User: This nanobody covers two helical stretches and their adjoining loops on a putative vgr-related protein from Clostridia. What is that surface like?

Target: MNELDKIKAGRFIKNNGRVLRTINILRYKYAKLTDTQYALDDMPENEMLDSVNYLTESEYIQLRDISSKTPATLADCEVDQLEAKLTDKGIKLLSGRLKDELVDI

Starting nanobody: QWQLVESGGGLVQAGGSLRLSCTASGFIIDEFLVGWYRQTAGNEREWVAFITRRGRYAYADSVKGRFTISRDNAKNTVYLQMNSLKPEDTAVYYCAAIDLKDPELSWGQGTPVTVSS

A model of the two together, with the target as the first chain:
């Protein structure tokens, strides 16, 4: 793995934790992904979306369509149509009861 | 010592206004995302608004158009201007300074707001 690949991997690990914590600060409600993006004002949108994909696939967050309130994905919906909430698994990760080496808490 | 102190709460009639203050001591407030939260008895704290280090802001839908967050760096203070207050806005209001690179939320003691009908 070259130095550029190591830097990108480290940034991804940090981004995953930052996105998860940002969604958490909106607490106990679905957080609009646009609000999450605004809170992460030094993170490019594509990097935030990479982290949202990882966190969703790993079941740390769940996504839904803002209008219909039904489950949704980034493959099917635009960022401004989506909101996220931590799952029980995501809460366990934040509390340290679960570990993921790809998420820097 | 690192502290946040909320002030400006009180009793107000519906339709009235209050301005809450969140003043930092021991650190520079514009280096953090600052959020306002509120809590009613028996419920979890609810996010109300935030202002980022770069001055972006967002509001919960329930307060959008009525509340305004702002920052005065000279006074090391973040404000929440609350207009057109409703009885549903009755809560204890808390501010938090959040470093999204490090995961800790720190809360002040809160400032109670009561909106009478």
């Amino acid at each position: 793995m070259n130095e550029l690949d190591k830097i990108k991997a480290g940034r991804f690990i940090k981004n995953n934790g930052r996105v998860l914590r940002t969604i958490n600060i909106l607490r106990y409600k679905y957080a609009k992904l646009t609000d999450t993006q605004y809170a992460l004002d030094d993170m490019p949108e594509n990097e935030m979306l990479d982290s949202v994909n990882y966190l969703t696939e790993s079941e740390y967050i769940q996504l839904r369509d803002i209008s219909s309130k039904t489950p949704a994905t980034l493959a099917d919906c635009e960022v401004d149509q989506l909101e996220a909430k931590l799952t029980d698994k995501g809460i366990k990760l934040l509390s340290g009861r679960l570990k993921d080496e790809l998420v820097d808490i | 010592q690192w502290q946040l102190v909320e002030s400006g709460g009180g009793l107000v009639q519906a339709g009235g206004s209050l301005r809450l203050s969140c003043t930092a001591s021991g650190f520079i407030i514009d280096e953090f995302l600052v959020g306002w939260y509120r809590q009613t008895a028996g419920n979890e704290r609810e996010w109300v608004a935030f202002i980022t280090r770069r001055g972006r802001y967002a509001y919960a839908d329930s307060v959008k158009g009525r509340f305004t967050i702002s920052r005065d760096n000279a006074k090391n203070t973040v404000y929440l201007q609350m207009n057109s207050l409703k009885p549903e806005d009755t809560a204890v209001y808390y501010c938090a300074a959040i470093d999204l690179k490090d995961p800790e939320l720190s809360w002040g003691q809160g400032t109670p707001v009561t909106v009478s009908s």

Reply: The target's helices offer a largely nonpolar patch made of Ile25, Leu26, Tyr38 and Ala39. Around it lie basic residues, including Arg18, Arg21 and Lys32, and the acidic Asp35, Asp41 and Asp42. All structures and binding outcomes here are predictions from a modeled interface, not measurements. Numbering runs sequentially along each chain, with no antibody scheme, and each variant is compared with the parent sequence, the best design up to that point.

User: What does changing the binder's arginine 53 to serine do in CDR2?

Reply: It is predicted to be harmless, with no real gain, so the parent sequence stays. Arg53 only grazes target Asp41, and serine makes no lasting contact. Binder Arg54 gains a salt bridge to Asp41, while binder Pro103 loses its packing against target Arg21.

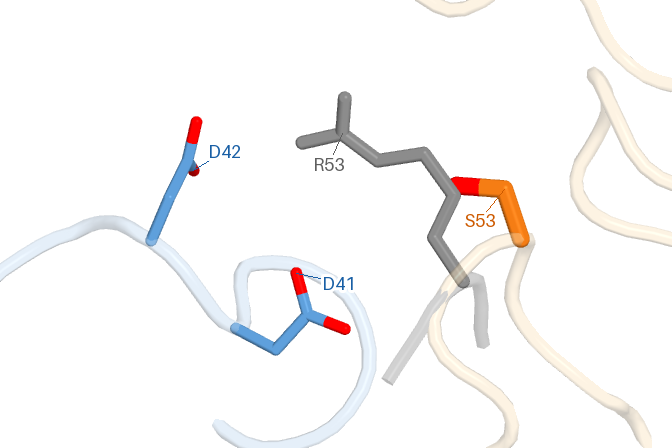
Arginine 53 to serine beside target Asp41 and Asp42, with the old side chain gray, the new one orange and target residues blue. Here and below, any dashes link polar atoms that lie close in one sampled model; the description keeps to bonds found in a majority of the models.

User: And its neighbor, threonine 52 to lysine?

Reply: This mutation is expected to reduce affinity. Thr52 rests against target Ala39 and hydrogen-bonds to Asp41. The variant has no reliable modeled placement, so the cause is an inference: lysine may be too long for this spot, despite the acid nearby.

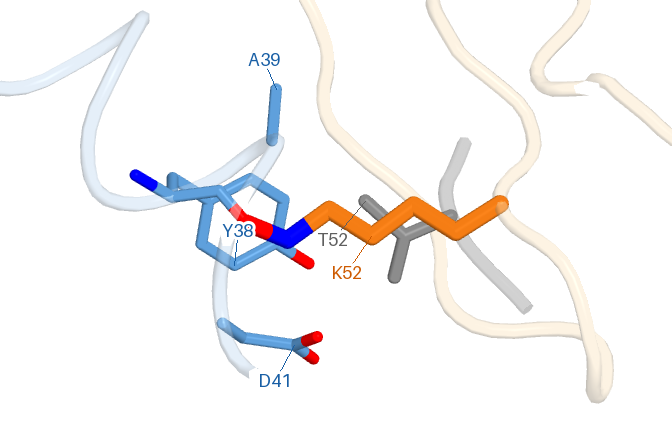
Threonine 52 to lysine, with target Tyr38, Ala39 and Asp41.

User: What about arginine 56 to threonine and tyrosine 57 to isoleucine in CDR2, with leucine 105 to proline in CDR3?

Reply: Together they are predicted to strengthen binding greatly, and all three enter the parent sequence. Thr56 keeps arginine's packing against target Tyr38 and Asp41 and adds a hydrogen bond to Asp41, while binder Ala58 now meets Tyr38. Position 57 gives up a faint contact with Tyr38, as does 105 with target Ile25 and Arg27. A short polar side chain at 56 may let CDR2 sit closer, but no single mutation can take the credit.

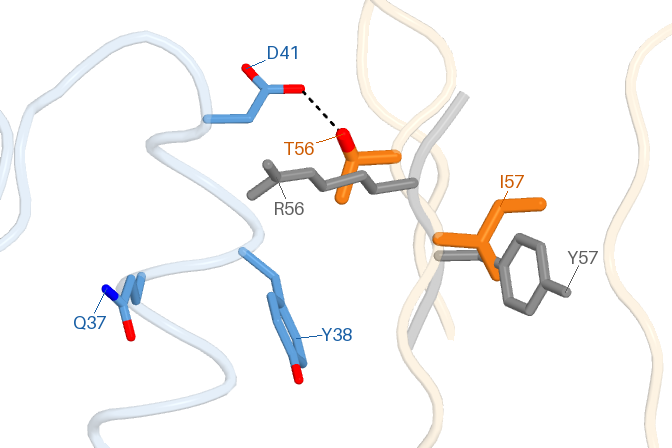
Arginine 56 to threonine and tyrosine 57 to isoleucine, with target Gln37, Tyr38 and Asp41.

User: How does tyrosine 59 to aspartate fare in CDR2?

Reply: Predicted affinity hardly moves, and the mutation is not kept. Tyr59 only brushes target Asp35, and aspartate has no steady partner. A like-charge approach between binder Lys64 and target Lys32 disappears without evident benefit.

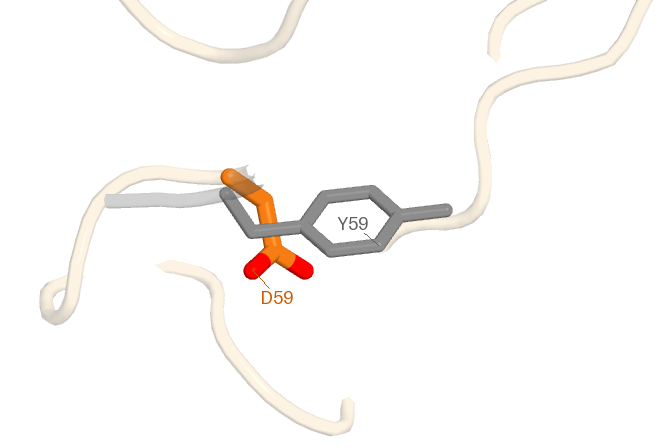
Tyrosine 59 to aspartate, with no target residue near enough to draw.

User: Arginine 54 to alanine, in the same loop?

Reply: That variant is expected to be a weaker binder. Arg54 hydrogen-bonds to the backbone of target Asp41 and lies against Asp41 and Asp42. Alanine scarcely reaches Asp41, which probably loosens the hold on this acidic loop.

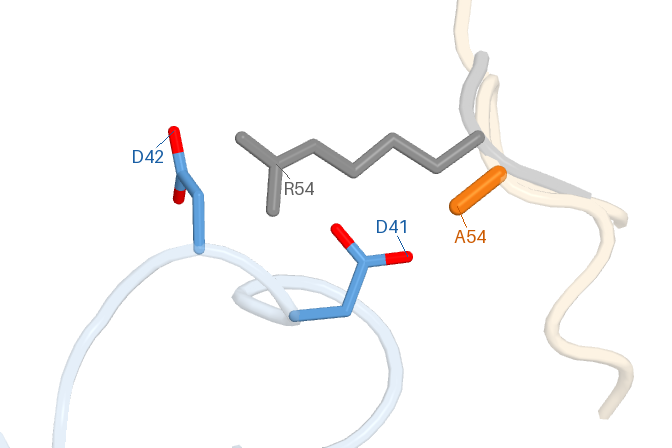
Arginine 54 to alanine, with target Asp41 and Asp42.

User: Suppose threonine 56 to tyrosine comes with leucine 100 to lysine and lysine 101 to tryptophan in CDR3?

Reply: The combination is predicted to be very harmful. Tyr56 still lies against target Tyr38 but hydrogen-bonds to Asp35 instead of Asp41. At binder position 100, the backbone hydrogen bond moves from target Arg21 to Arg18, and lysine pairs with Asp42. Trp101 trades a slight touch on Arg21 for packing against target Lys14 and Arg18.

Binder Arg53 and Arg54 gain salt bridges to Asp41, yet binder Phe50 loses target Tyr38 and Ala39, and binder Trp47 loses Asp35. The new charge pairs apparently cannot replace that packing, though the mutations' separate effects are unresolved.

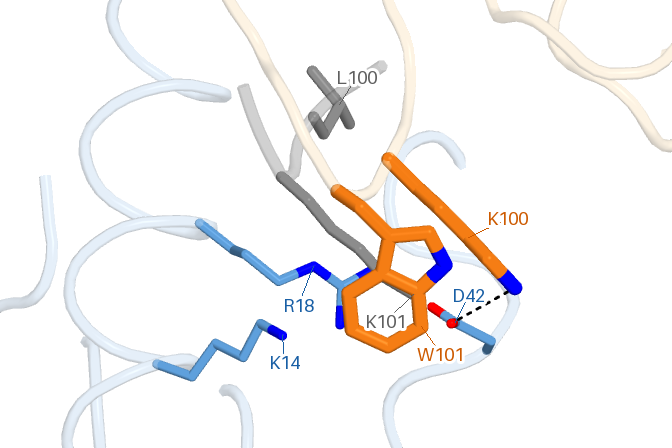
Leucine 100 to lysine and lysine 101 to tryptophan near target Lys14, Arg18 and Asp42, with the old binder overlaid on the new pose.

User: What of lysine 101 to leucine alone?

Reply: It is expected to leave affinity about the same, so lysine stays. A glancing contact with target Arg21 gives way to packing against Arg18. Nonpolar contact with that arginine seems to add little.

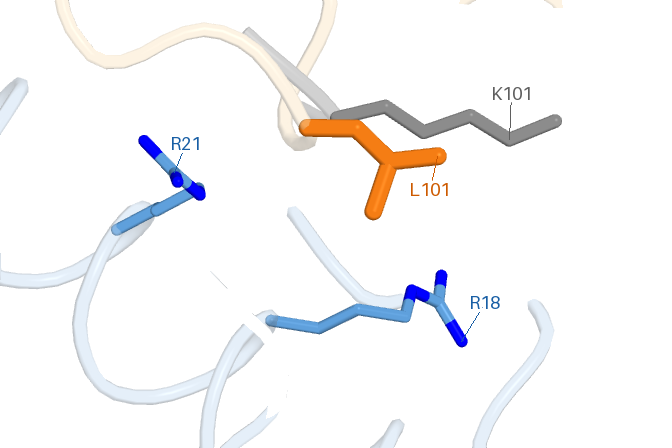
Lysine 101 to leucine, with target Arg18 and Arg21.

User: In CDR2, what happens with phenylalanine 50 to histidine?

Reply: Binding is predicted to weaken sharply. Phe50 spans target Leu26, Tyr38 and Ala39, and the variant cannot be placed with confidence. A smaller, more polar ring probably suits this hydrophobic patch poorly.

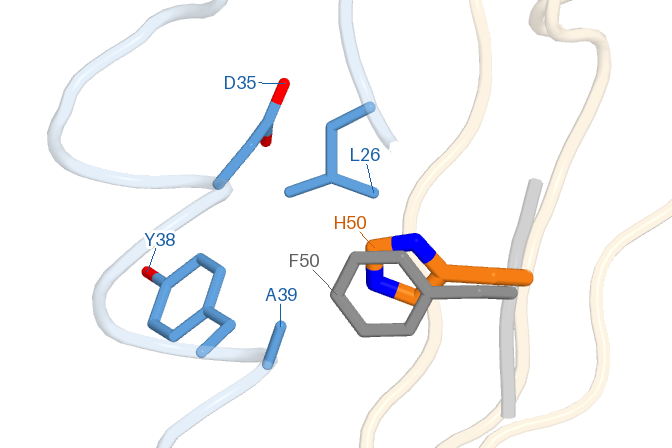
Phenylalanine 50 to histidine, with target Leu26, Asp35, Tyr38 and Ala39.

User: And leucine 33 to tyrosine in CDR1?

Reply: This is expected to be a much weaker binder. Leu33 sits against target Ala39. With tyrosine, the model gives no dependable arrangement, perhaps because the larger ring crowds the interface.

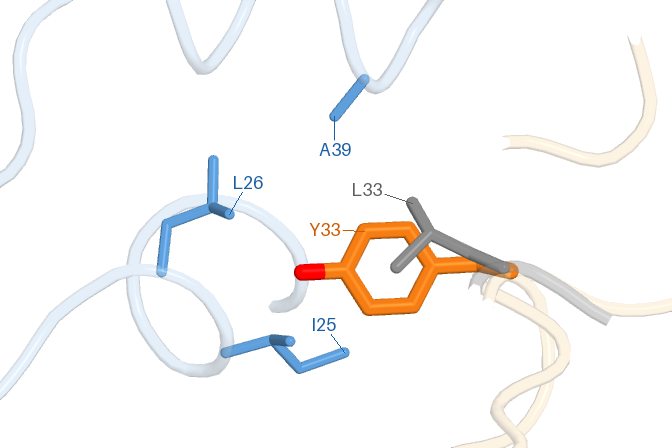
Leucine 33 to tyrosine, with target Ile25, Leu26 and Ala39.

User: How about threonine 52 to phenylalanine?

Reply: It is expected to reduce affinity greatly. In the parent sequence, Thr52 fits against target Ala39 and Asp41 and hydrogen-bonds to the latter. The variant's contacts are uncertain, but this result and the lysine one both suggest a tight site suited to a small hydroxyl-bearing residue.

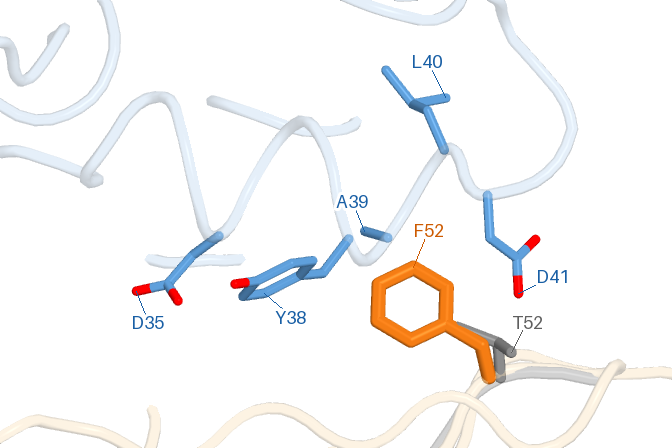
Threonine 52 to phenylalanine, overlaid on the earlier pose, with target Asp35, Tyr38, Ala39, Leu40 and Asp41.

User: What does arginine 54 to histidine do?

Reply: The swap is predicted to be harmless, though no improvement, and arginine remains. Histidine gives up target Asp42 but still touches and hydrogen-bonds to Asp41. Set beside alanine, it suggests that polar contact with Asp41 matters more than a full positive charge.

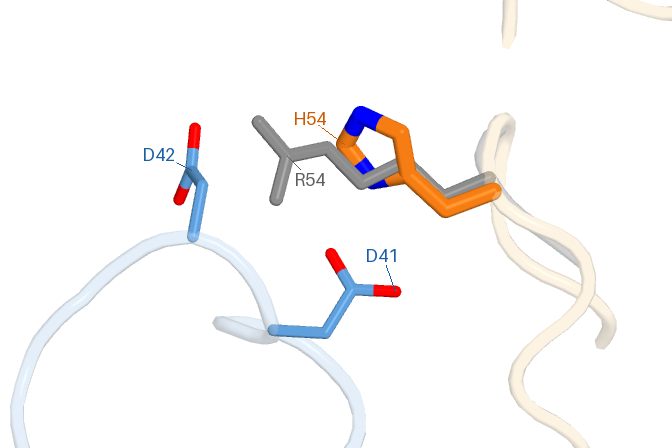
Arginine 54 to histidine, with target Asp41 and Asp42.

User: And threonine 56 to leucine?

Reply: Leucine is predicted to weaken binding. It loses the hydrogen bond to target Asp41 and only skims that residue and Tyr38. Binder Thr52, Arg54 and Ala58 also lose packing against target Ala39, Asp42 and Tyr38, respectively, so threonine seems to help seat the whole loop.

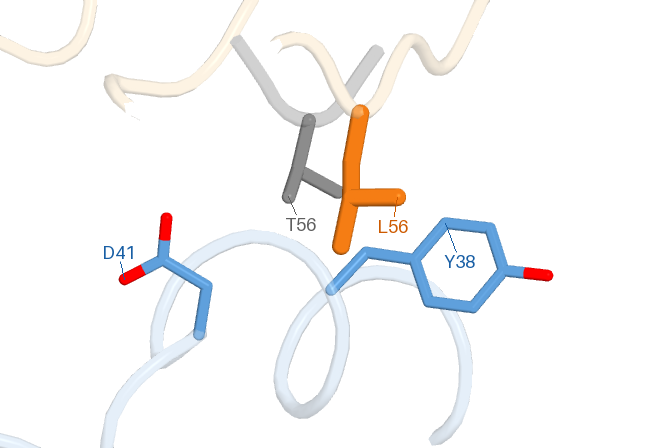
Threonine 56 to leucine, with target Tyr38 and Asp41.

User: In CDR3, what about aspartate 102 to leucine?

Reply: This mutation is expected to enhance affinity, and it joins the parent sequence. Both residues make only marginal contact with target Arg21, so the contacts do not explain the gain.

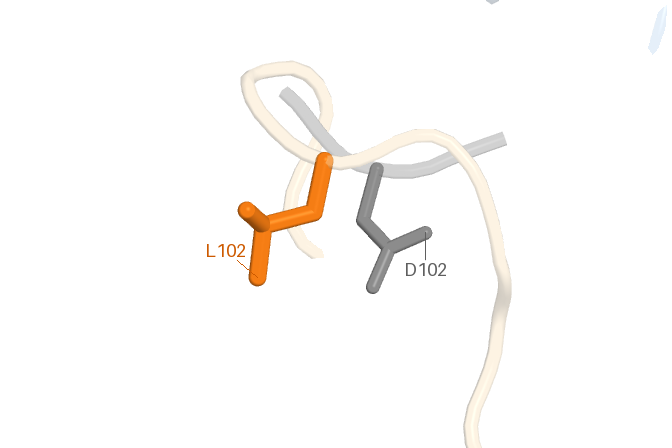
Aspartate 102 to leucine, with no target residue close enough to show.

User: What if phenylalanine 50 to methionine, threonine 56 to tryptophan and tyrosine 59 to asparagine are combined?

Reply: The set is predicted to be harmful. Met50 keeps target Leu26 and Ala39 but exchanges Tyr38 for Asp35. Trp56 stays against Tyr38 and hydrogen-bonds to Asp35 in place of Asp41, while Asn59 loses a faint touch on Asp35. Binder Arg53 gains a salt bridge to Asp41 and binder Leu100 reaches target Leu40, but binder Thr52 loses its Ala39 packing and Asp41 hydrogen bond. Those losses may outweigh the gains, without singling out one mutation.

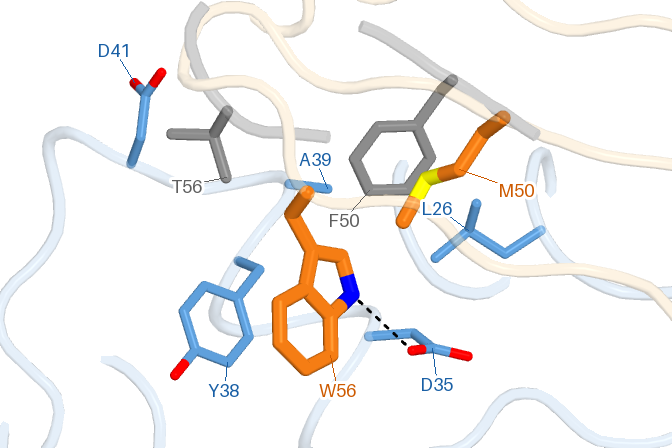
Phenylalanine 50 to methionine and threonine 56 to tryptophan, with target Leu26, Asp35, Tyr38, Ala39 and Asp41.

User: And phenylalanine 50 to valine with isoleucine 98 to valine and leucine 102 to threonine?

Reply: A far weaker binder is expected, and its position on the target is unclear. The mutations shrink Phe50 over the hydrophobic patch, shorten CDR3's Ile98 against target Ile25, and replace Leu102, which just grazes target Arg21. Lost nonpolar bulk is a plausible cause, but each mutation's share is unknown.

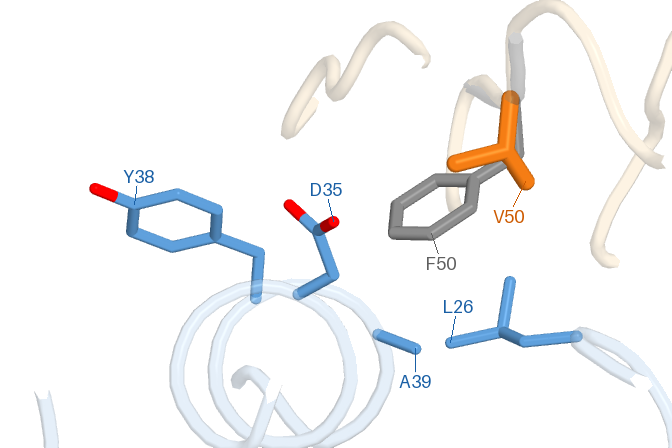
Phenylalanine 50 to valine, overlaid on the earlier pose, with target Leu26, Asp35, Tyr38 and Ala39.

User: What does leucine 102 to asparagine do by itself?

Reply: It is expected to reduce affinity. Either residue barely reaches target Arg21, so the contacts again offer no explanation. Because neutral asparagine also trails leucine, the advantage over aspartate probably involves more than removing a charge, perhaps hydrophobicity or loop shape.

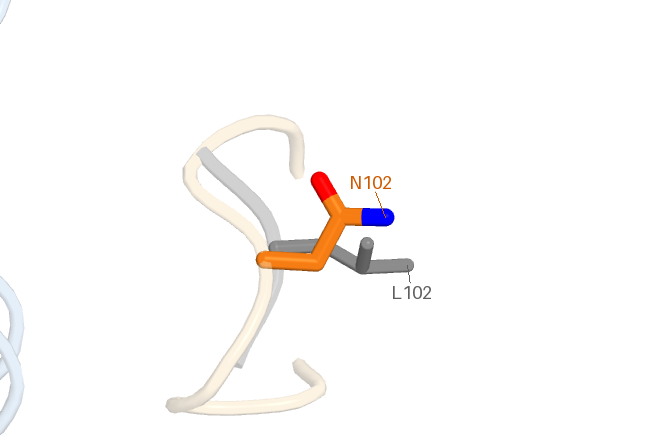
Leucine 102 to asparagine, with no target residue within drawing range.

User: How does lysine 101 to aspartate compare?

Reply: The charge reversal is predicted to be helpful and is carried into the parent sequence. Lys101 only brushes target Arg21, whereas Asp101 forms a salt bridge with target Arg18. Leucine reaches that same arginine with no predicted benefit, which points to charge complementarity as the reason.

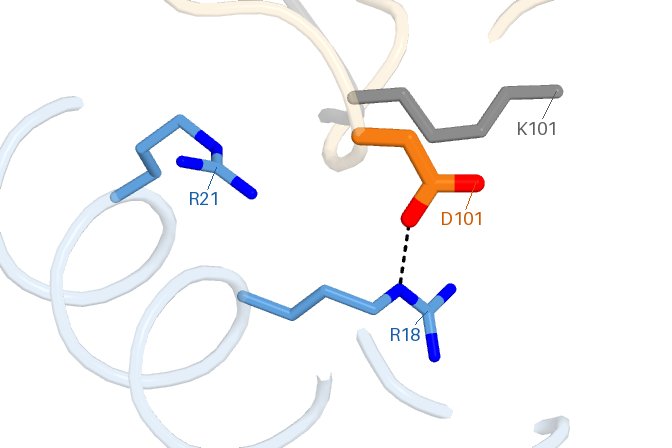
Lysine 101 to aspartate, with target Arg18 and Arg21.

User: What about isoleucine 29 to valine and glutamate 31 to aspartate in CDR1, plus alanine 58 to asparagine in CDR2?

Reply: They are predicted to weaken binding as a group. Positions 29 and 31 have no stable target contact before or after. Asn58 keeps alanine's packing against target Tyr38 and adds a hydrogen bond to Asp35, so the contacts alone do not account for the decline.

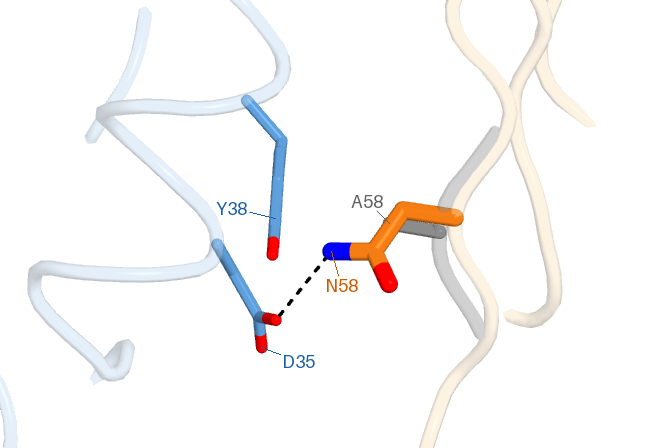
Alanine 58 to asparagine, with target Asp35 and Tyr38.

User: And leucine 33 to threonine?

Reply: Reduced affinity is expected. Threonine loses leucine's contact with target Ala39, although binder Pro105 gains packing against target Ile25. Taken with tyrosine, this suggests that position 33 needs a medium-sized nonpolar side chain.

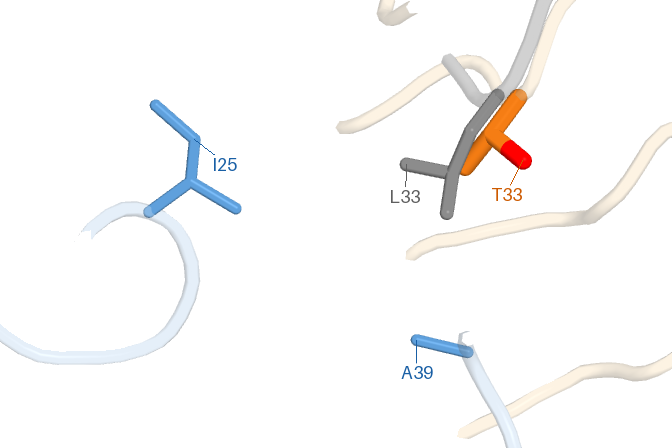
Leucine 33 to threonine, with target Ile25 and Ala39.

User: Which design ranks highest overall?

Reply: It combines arginine 56 to threonine, tyrosine 57 to isoleucine, lysine 101 to aspartate, aspartate 102 to leucine and leucine 105 to proline. It is expected to be a much stronger binder than the start, and its interface is modeled with confidence.

Its sequence: QWQLVESGGGLVQAGGSLRLSCTASGFIIDEFLVGWYRQTAGNEREWVAFITRRGTIAYADSVKGRFTISRDNAKNTVYLQMNSLKPEDTAVYYCAAIDLDLPEPSWGQGTPVTVSS

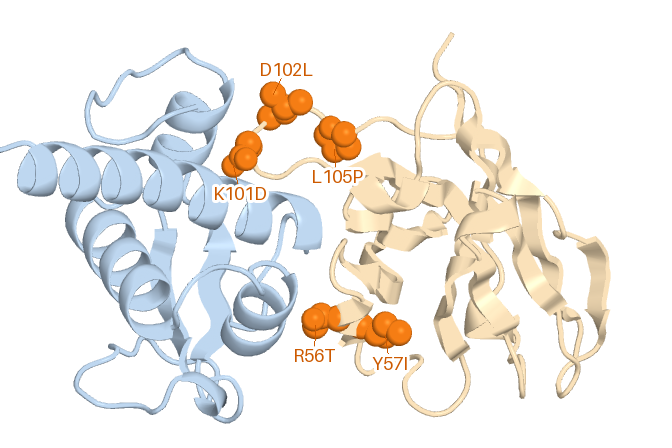
The whole final complex, with the target pale blue, the binder pale orange and side chains that differ from the start as orange spheres.

User: What does this target want from a binder?

Reply: The predictions favor well-fitted nonpolar side chains over the helices: Phe50 on target Leu26, Tyr38 and Ala39, Leu33 on target Ala39, and Ile98 on target Ile25. The binder's framework adds Tyr37 against Ile25 and Trp47 against Leu26 and Asp35, while its Glu44 and Asp61 pair with target Arg27 and Lys32, though no variant tests these framework positions.

Around target Asp41, they favor small hydrogen-bonding threonines at binder positions 52 and 56, with arginine or histidine at 54. In CDR3, they favor aspartate at 101 opposite target Arg18, and leucine at 102 for reasons the contacts leave open.

They argue against bulky residues at 52, leucine at 56, alanine at 54, histidine at 50, and either a large ring or a short polar residue at 33. They also caution against judging a design by its new contacts, since variants that gain salt bridges while losing packing on the helical patch are predicted to bind more weakly.